# Editing an antibody Fv against a PIN domain-containing protein

The target was a PIN domain-containing protein from the Terrabacteria group: MPAKVVDASVLGAIVFREPRAAEAVALLQDSDLYAPELMAYELSHIAQKKSILFPSQFNAFQLALEAAMSMDIRWRDARHPAVLRLALETGLTTYDACYLYLSRLLGAELATFDERLLRAT

The starting Fv, numbered sequentially along each chain, was: VH: QVQLVQSGAEVKKPGASVKVSCKASGYTKTFFIINWVRQATGQGLEWMGGMLLNSGVAGYAQKFQGRVTMTTNTAISTAYMELSSLRSEDTAVYYCVRDGRTFFGKSGGFYIGPWGQGTLVTVSS VL: QSVLTQPPSASGTPGQRVTISCSGSSSNIGAFGASWYQQLPGTAPKLLIYSNNKRPSGVPDRFSGSKSGTSASLAIGGLQSEDEADYYCAAAGNLGSEPWVFGGGTRLTVL

Co-folded model of the target and the binder:
Amino acid sequence: MPAKVVDASVLGAIVFREPRAAEAVALLQDSDLYAPELMAYELSHIAQKKSILFPSQFNAFQLALEAAMSMDIRWRDARHPAVLRLALETGLTTYDACYLYLSRLLGAELATFDERLLRAT
Amino acid sequence: QVQLVQSGAEVKKPGASVKVSCKASGYTKTFFIINWVRQATGQGLEWMGGMLLNSGVAGYAQKFQGRVTMTTNTAISTAYMELSSLRSEDTAVYYCVRDGRTFFGKSGGFYIGPWGQGTLVTVSS
Amino acid sequence: QSVLTQPPSASGTPGQRVTISCSGSSSNIGAFGASWYQQLPGTAPKLLIYSNNKRPSGVPDRFSGSKSGTSASLAIGGLQSEDEADYYCAAAGNLGSEPWVFGGGTRLTVL
């Protein structure tokens, strides 16, 4: 199966049932998924924001976050000096640039809904 | 192949509780969500709640909040659904069913299955 | 009252094509698509169609599905006597209330 680097905007849409969920499923189907470990913290932050907005739904968001962490994702570390250079070249933050770095390192398509990341690919 | 085998039929009186078991087999260990869905005789399907098999984290339908508890025994790959304060309208077949939130390979998407065989719970005085 | 609306019955003769509709909303079928289940008498439901139009392995290609906006449709071509069953549509829904919602079911009779 082809490799894809996925970010929190796409995976979060699926696991937290956001309006673009069906589009996100189509982007990730039939693929081996890779992500930097940063994505786990980004998904946790999304769950935090949703739990603040909808406190009675905390257990549902906790279930969704744990489901995401249980998925078969191939977590990869980024080489931070290389990510820094890439961030400076592209104008991305280093947080966004680590996804692009991993995409280029693996020769993998980057699955993202973030417009700044899309423009940089 | 994933298989879900449920405990046998039960007859209960109003006010009692029932605990239905669902033993899972033939799955990979990293991701497995069980949903509980019931079907009253001649009626449609009603979602009751869902849970991660390995952690026991559960979410319940608002209608059943306060009456339903979902638990696991991970050593034997078994999920449980307990419904308390039973009424005659709780008479139904109770199903456990795998959540199809695998988004890898050709079978990704929002669906459920396979289903357990069902457990008839009859509530009568 | 089911969240998704299906006709309560449908019928056809062997060889005919039959369609079963399922009406939902932007918060379920519109956002997440639909799946379809066949329930033979006395048995658990079995997945026929997922992600609007995909068939799992082992489901004949005479079963097909589609989605238009907030509605879904199951089509059964080349109708056979063994297709007599109840058919349910389902969709994911809001995590905060009912993550899975179902249609009321359609009883298909093969005449």

All structures and binding outcomes here were predicted by computer, and none was measured.

## VH L52N and G108L

With VH L52N and G108L in place, predicted binding rose sharply. The starting Fv had no reliable placement on the target. Now VH N52 hydrogen-bonded to target E66, while VH L108 lay against target V25 and L28 and bonded through its backbone to Q29. An amide facing a carboxylate and a leucine facing aliphatic residues both looked well matched, though their contributions could not be separated. This variant became the current lead.

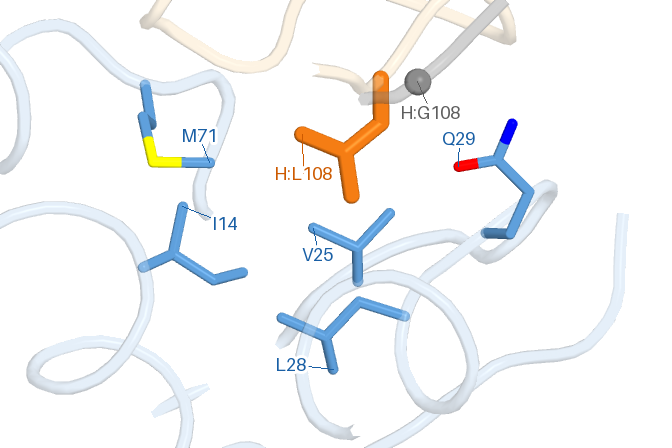
VH G108L near target V25, L28 and Q29, with the old side chain gray, the new one orange and target residues blue. These views use one predicted model apiece and draw its polar contacts as dashes; the discussion ignores those that don't recur across predictions.

## VH R101K and F103W, VL L95I

As a result of VH R101K and F103W with VL L95I, predicted affinity was neither gained nor lost. VH R101 had sat near the like-charged target R17, and VH F103 had grazed target M71; neither replacement held a contact. VL I95 kept the leucine's packing against target F16, R17, A60 and F61, suggesting that either isomer fitted. The edits were dropped.

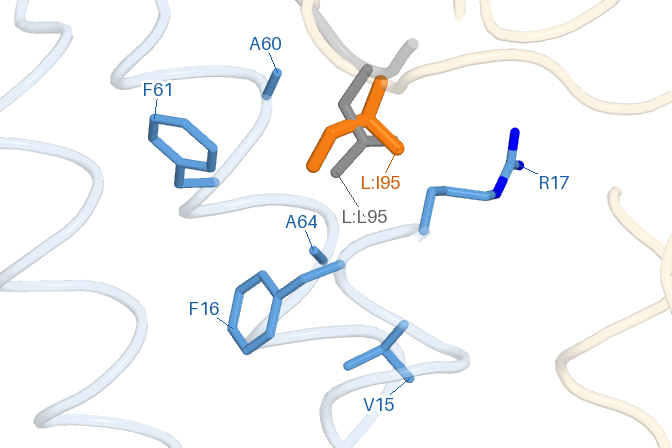
VL L95I with target F16, R17, A60 and F61.

## VH V57F and A58H, VL A92H

Benchmarked against the current lead, the variant with VH V57F, VH A58H and VL A92H ranked far lower for predicted binding. It could no longer be placed reliably. Previously, VH V57 had rested on target N59, Q62 and L63, the VH A58 backbone had bonded to target N59, and VL A92 had touched target R17. One or more of the new rings may have crowded these sites.

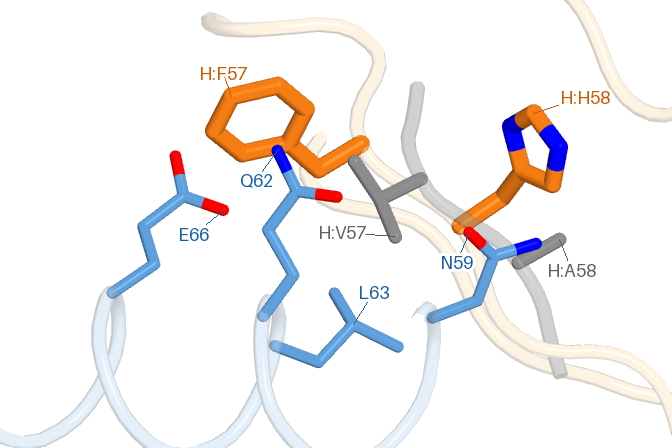
VH V57F and A58H with target N59, Q62, L63 and E66.

## VH F31W and F110W, VL G93I

VH F31W and F110W with VL G93I left the Fv a much weaker predicted binder. Both tryptophans still made contacts, but VH 31 traded target E66 for A67, and VH 110 traded target R17 for A22. Target R17 also lost its hydrogen bond to the VL 93 backbone and its packing with VL A92. This broad retreat from the arginine plausibly contributed.

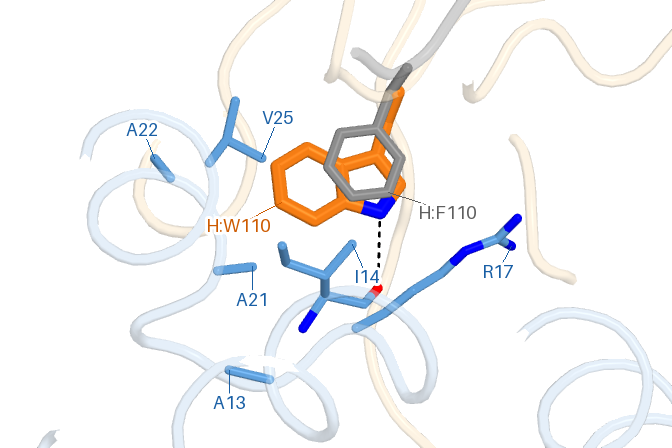
VH F110W with target I14, R17, A21, A22 and V25.

## VL A92L and G96L

With VL A92L and G96L in place, modelled binding rose. VL L92 retained the contact with target R17. VL G96 had only skimmed target Q57 and A60, whereas the leucine reached F16, R17, A60, F61 and A64. Covering this largely nonpolar patch probably helped, although neither edit was tested alone and VL K54 also gained a salt bridge to target D30. The variant became the current lead.

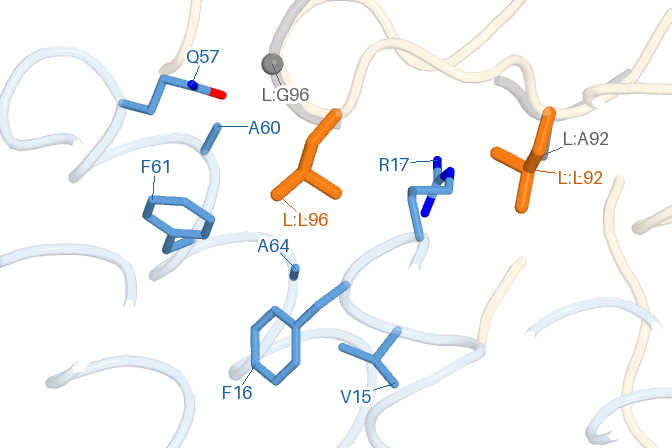
VL G96L and A92L with target F16, R17, A60, F61 and A64, the old binder overlaid on the new pose.

## VH V57I and G105R

After VH V57I and G105R, computed affinity was essentially unchanged. VH I57 met target N59, Q62 and L63 just as valine had, and VH R105 leaned on target D72, which glycine had scarcely reached. No salt bridge appeared despite the opposite charges. The current lead stood.

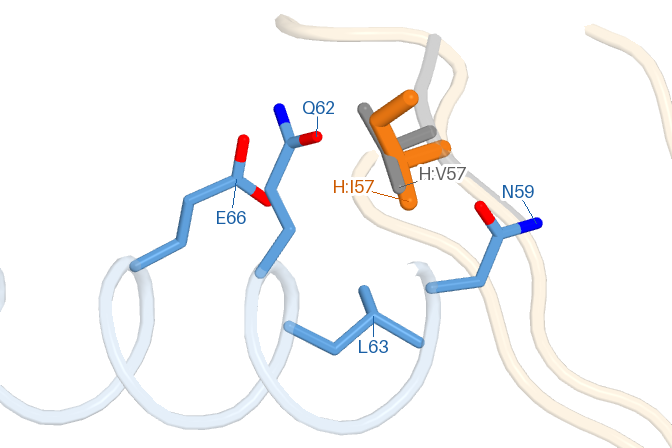
VH V57I with target N59, Q62, L63 and E66.

## VH A58G, VL G30E and F32W

Against the current lead, the variant carrying VH A58G with VL G30E and F32W ranked lower for predicted binding. VL W32 added target I14 to its contacts with R17, A21 and V25, but VL E30 found no lasting partner. VH G58 lost the backbone hydrogen bond to target N59, and VH N52 lost its packing against target E66. Glycine may have loosened CDR-H2.

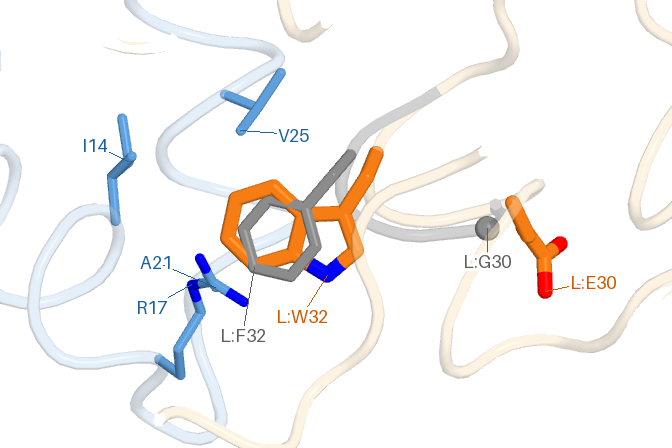
VL F32W and G30E with target I14, R17, A21 and V25.

## VH R101D, VL A31F

VH R101D and VL A31F made the Fv a far weaker binder in the prediction. Aspartate might have relieved the like-charge pairing of VH R101 with target R17, but no dependable pose remained to show it. VL A31 had sat against target A22, where a phenyl ring was perhaps too large. Either edit could have been responsible.

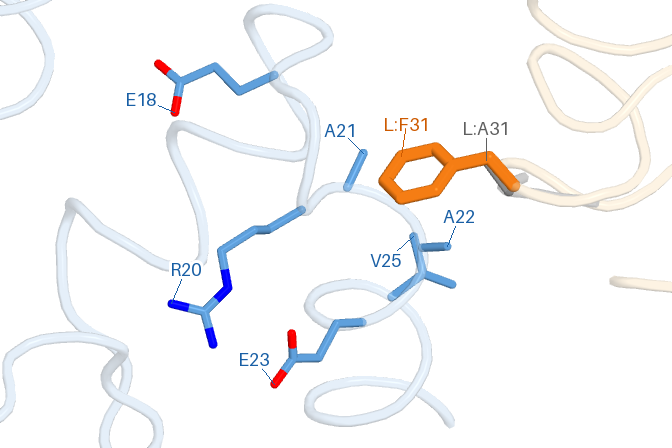
VL A31F near target A21, A22 and V25, the variant overlaid on the earlier design's pose.

## VH N52R, VL P99Q

With VH N52R and VL P99Q in place, predicted binding fell steeply. VH R52 formed a salt bridge to target E66, replacing asparagine's hydrogen bond and packing, while VL 99 stayed peripheral. Elsewhere, the bridge from VL K54 to target D30 disappeared. The compact amide may have fitted better than the long arginine, despite the latter's complementary charge.

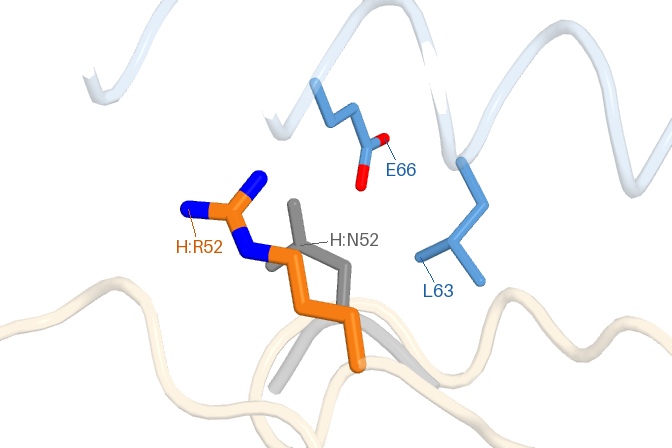
VH N52R with target L63 and E66.

## VH F31Y, VL K54Q and P99L

As a result of VH F31Y with VL K54Q and P99L, predicted affinity declined. VH Y31 kept its contacts with target E66 and M69 and added S70, and VL 99 still only brushed target R17. However, neutral VL Q54 gave up the salt bridge to target D30, and VH N52 lost packing on target E66. Those losses may have outweighed the added contact.

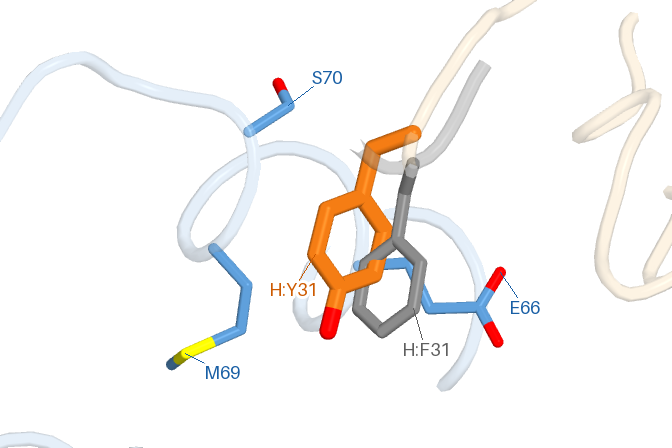
VH F31Y with target E66, M69 and S70.

## VH F31L and S55L, VL S97M

Compared with the current lead, the variant with VH F31L, VH S55L and VL S97M ranked far lower for modelled binding. VH F31 had covered target E66 and M69, and VH S55 had hydrogen-bonded to that glutamate; neither leucine held a contact. VL M97 gained packing on target Q57, but VL L96 lost target A64. Depriving the glutamate of two partners was a likely cost.

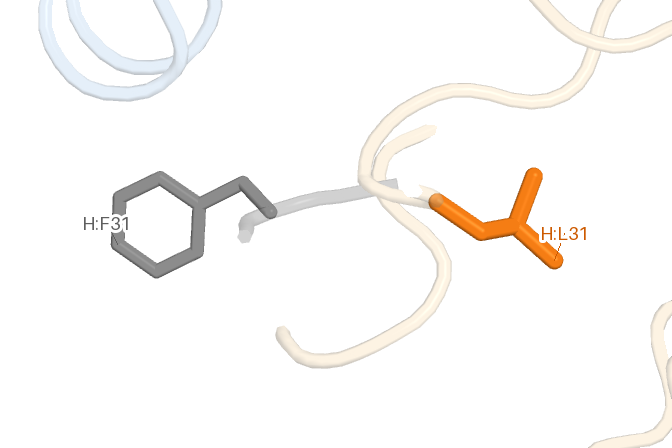
VH F31L, the old binder overlaid on the new pose, with no target residue near enough to draw.

## VL A31V and K54Y

VL A31V and K54Y left the Fv an about equally good predicted binder. VL V31 touched target A21 as well as A22, although VL F32 lost target A21 and V25. VL Y54 replaced the salt bridge to target D30 with a hydrogen bond, hinting that a neutral donor could serve if it reached. Neither edit was retained.

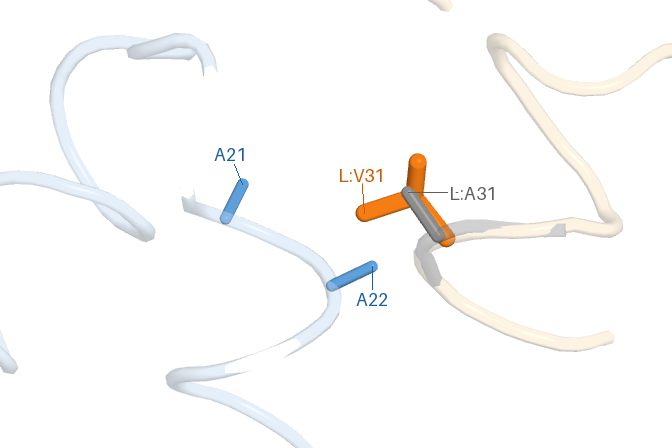
VL A31V with target A21 and A22.

## VH F110V, VL F32T

With VH F110V and VL F32T in place, computed binding fell sharply. Between them, the phenylalanines had covered target I14, R17, A21 and V25. VH V110 held no contact, VL T32 hardly reached target V25, and VL A31 lost target A22. The shorter side chains apparently could not span this surface.

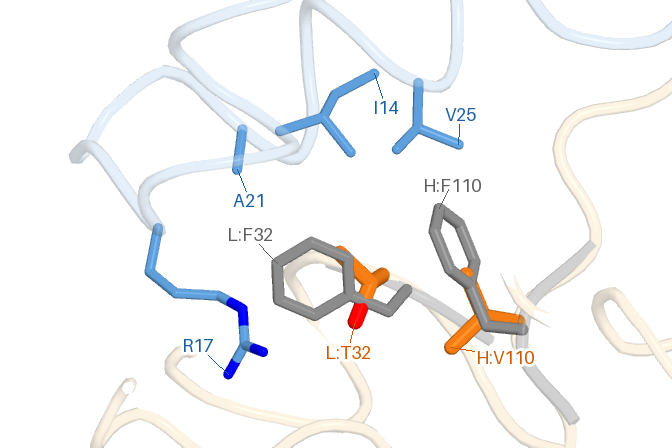
VL F32T and VH F110V with target I14, R17, A21 and V25.

## VH V57I and F104T, VL F32Y

As a result of VH V57I and F104T with VL F32Y, predicted affinity was gained. VL Y32 preserved the ring's contacts with target R17, A21 and V25, while adding packing on target I14 and a hydrogen bond to its backbone. VH I57 kept valine's partners, and VH T104 grazed target D72 where phenylalanine had been unengaged. The tyrosine offered the likeliest explanation, though it was not isolated. All three edits entered the current lead.

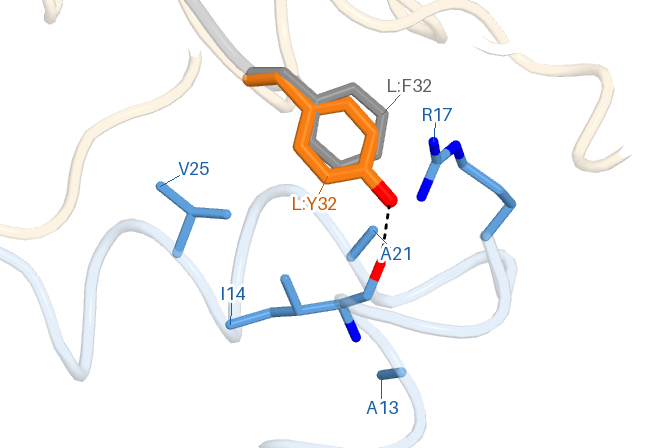
VL F32Y with target I14, R17, A21 and V25.

## VH F103Y and S107T, VL N94S

Benchmarked against the current lead, the variant with VH F103Y, VH S107T and VL N94S ranked about equally for predicted binding. VH T107 settled against target D30, which serine had only brushed, without evident benefit. VH 103 remained unengaged, and VL 94 stayed at the fringe of target R17. The edits were not kept.

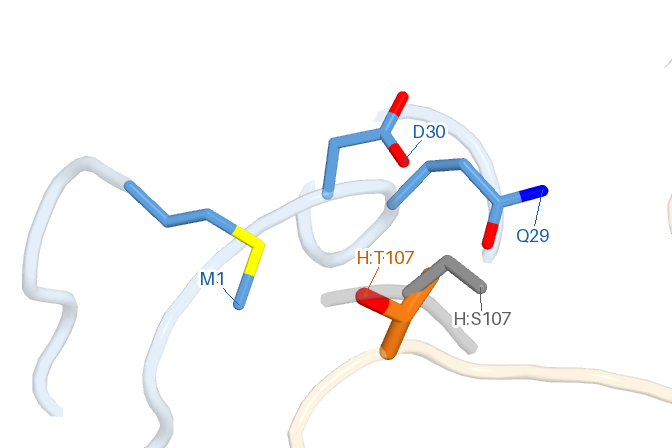
VH S107T with target M1, Q29 and D30.

## VH F103Y, VL N94S

VH F103Y and VL N94S by themselves left the Fv a comparable predicted binder. VH Y103 now lay against target M71, while VL S94 still scarcely met target R17. The contacts did not explain why the extra packing brought no gain, and the current lead stood.

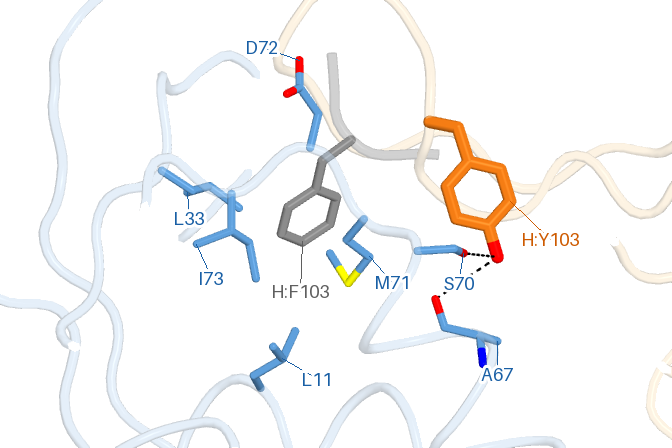
VH F103Y near target S70, M71 and D72.

## The final design and the target's preferences

The best design carried VH L52N, V57I, F104T and G108L with VL F32Y, A92L and G96L, and ranked far above the start for predicted binding.

Its sequence was: VH: QVQLVQSGAEVKKPGASVKVSCKASGYTKTFFIINWVRQATGQGLEWMGGMNLNSGIAGYAQKFQGRVTMTTNTAISTAYMELSSLRSEDTAVYYCVRDGRTFTGKSLGFYIGPWGQGTLVTVSS VL: QSVLTQPPSASGTPGQRVTISCSGSSSNIGAYGASWYQQLPGTAPKLLIYSNNKRPSGVPDRFSGSKSGTSASLAIGGLQSEDEADYYCAALGNLLSEPWVFGGGTRLTVL

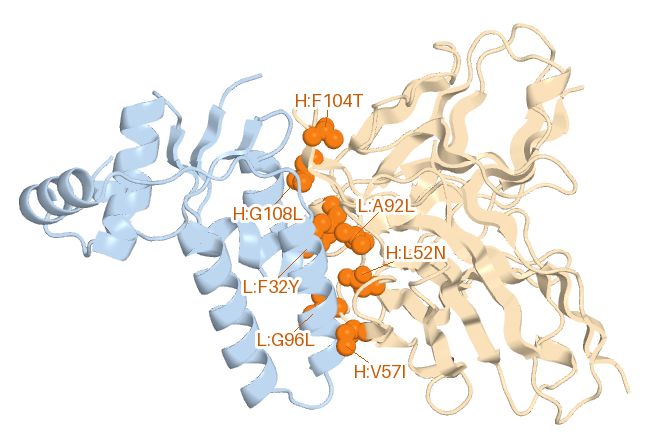
The final complex, with the target pale blue, the binder pale orange and side chains differing from the start as orange spheres.

Because edits came in groups, preferences at single positions remained inferences. The predictions favored nonpolar coverage of two target patches. Around target I14, A21 and V25, this meant leucine at VH 108, phenylalanine at VH 110 and an aromatic ring at VL 32, preferably a hydrogen-bonding tyrosine. Around target F16, R17, A60, F61 and A64, it meant leucines at VL 92 and 96, with the VL G93 backbone bonded to the arginine.

They also favored compact hydrogen-bond donors at VH 52 and 55 for target E66, phenylalanine nearby at VH 31, and lysine or tyrosine at VL 54 for target D30. Valine or isoleucine at VH 57 and alanine at VH 58 suited the target helix from N59 to L63.

The changes to avoid, on these predictions, were shrinking the rings at VH 31, VH 110 or VL 32, introducing rings at VH 57, VH 58, VL 31 or VL 92, and giving up the established hydrogen bonds to target R17, N59 and E66.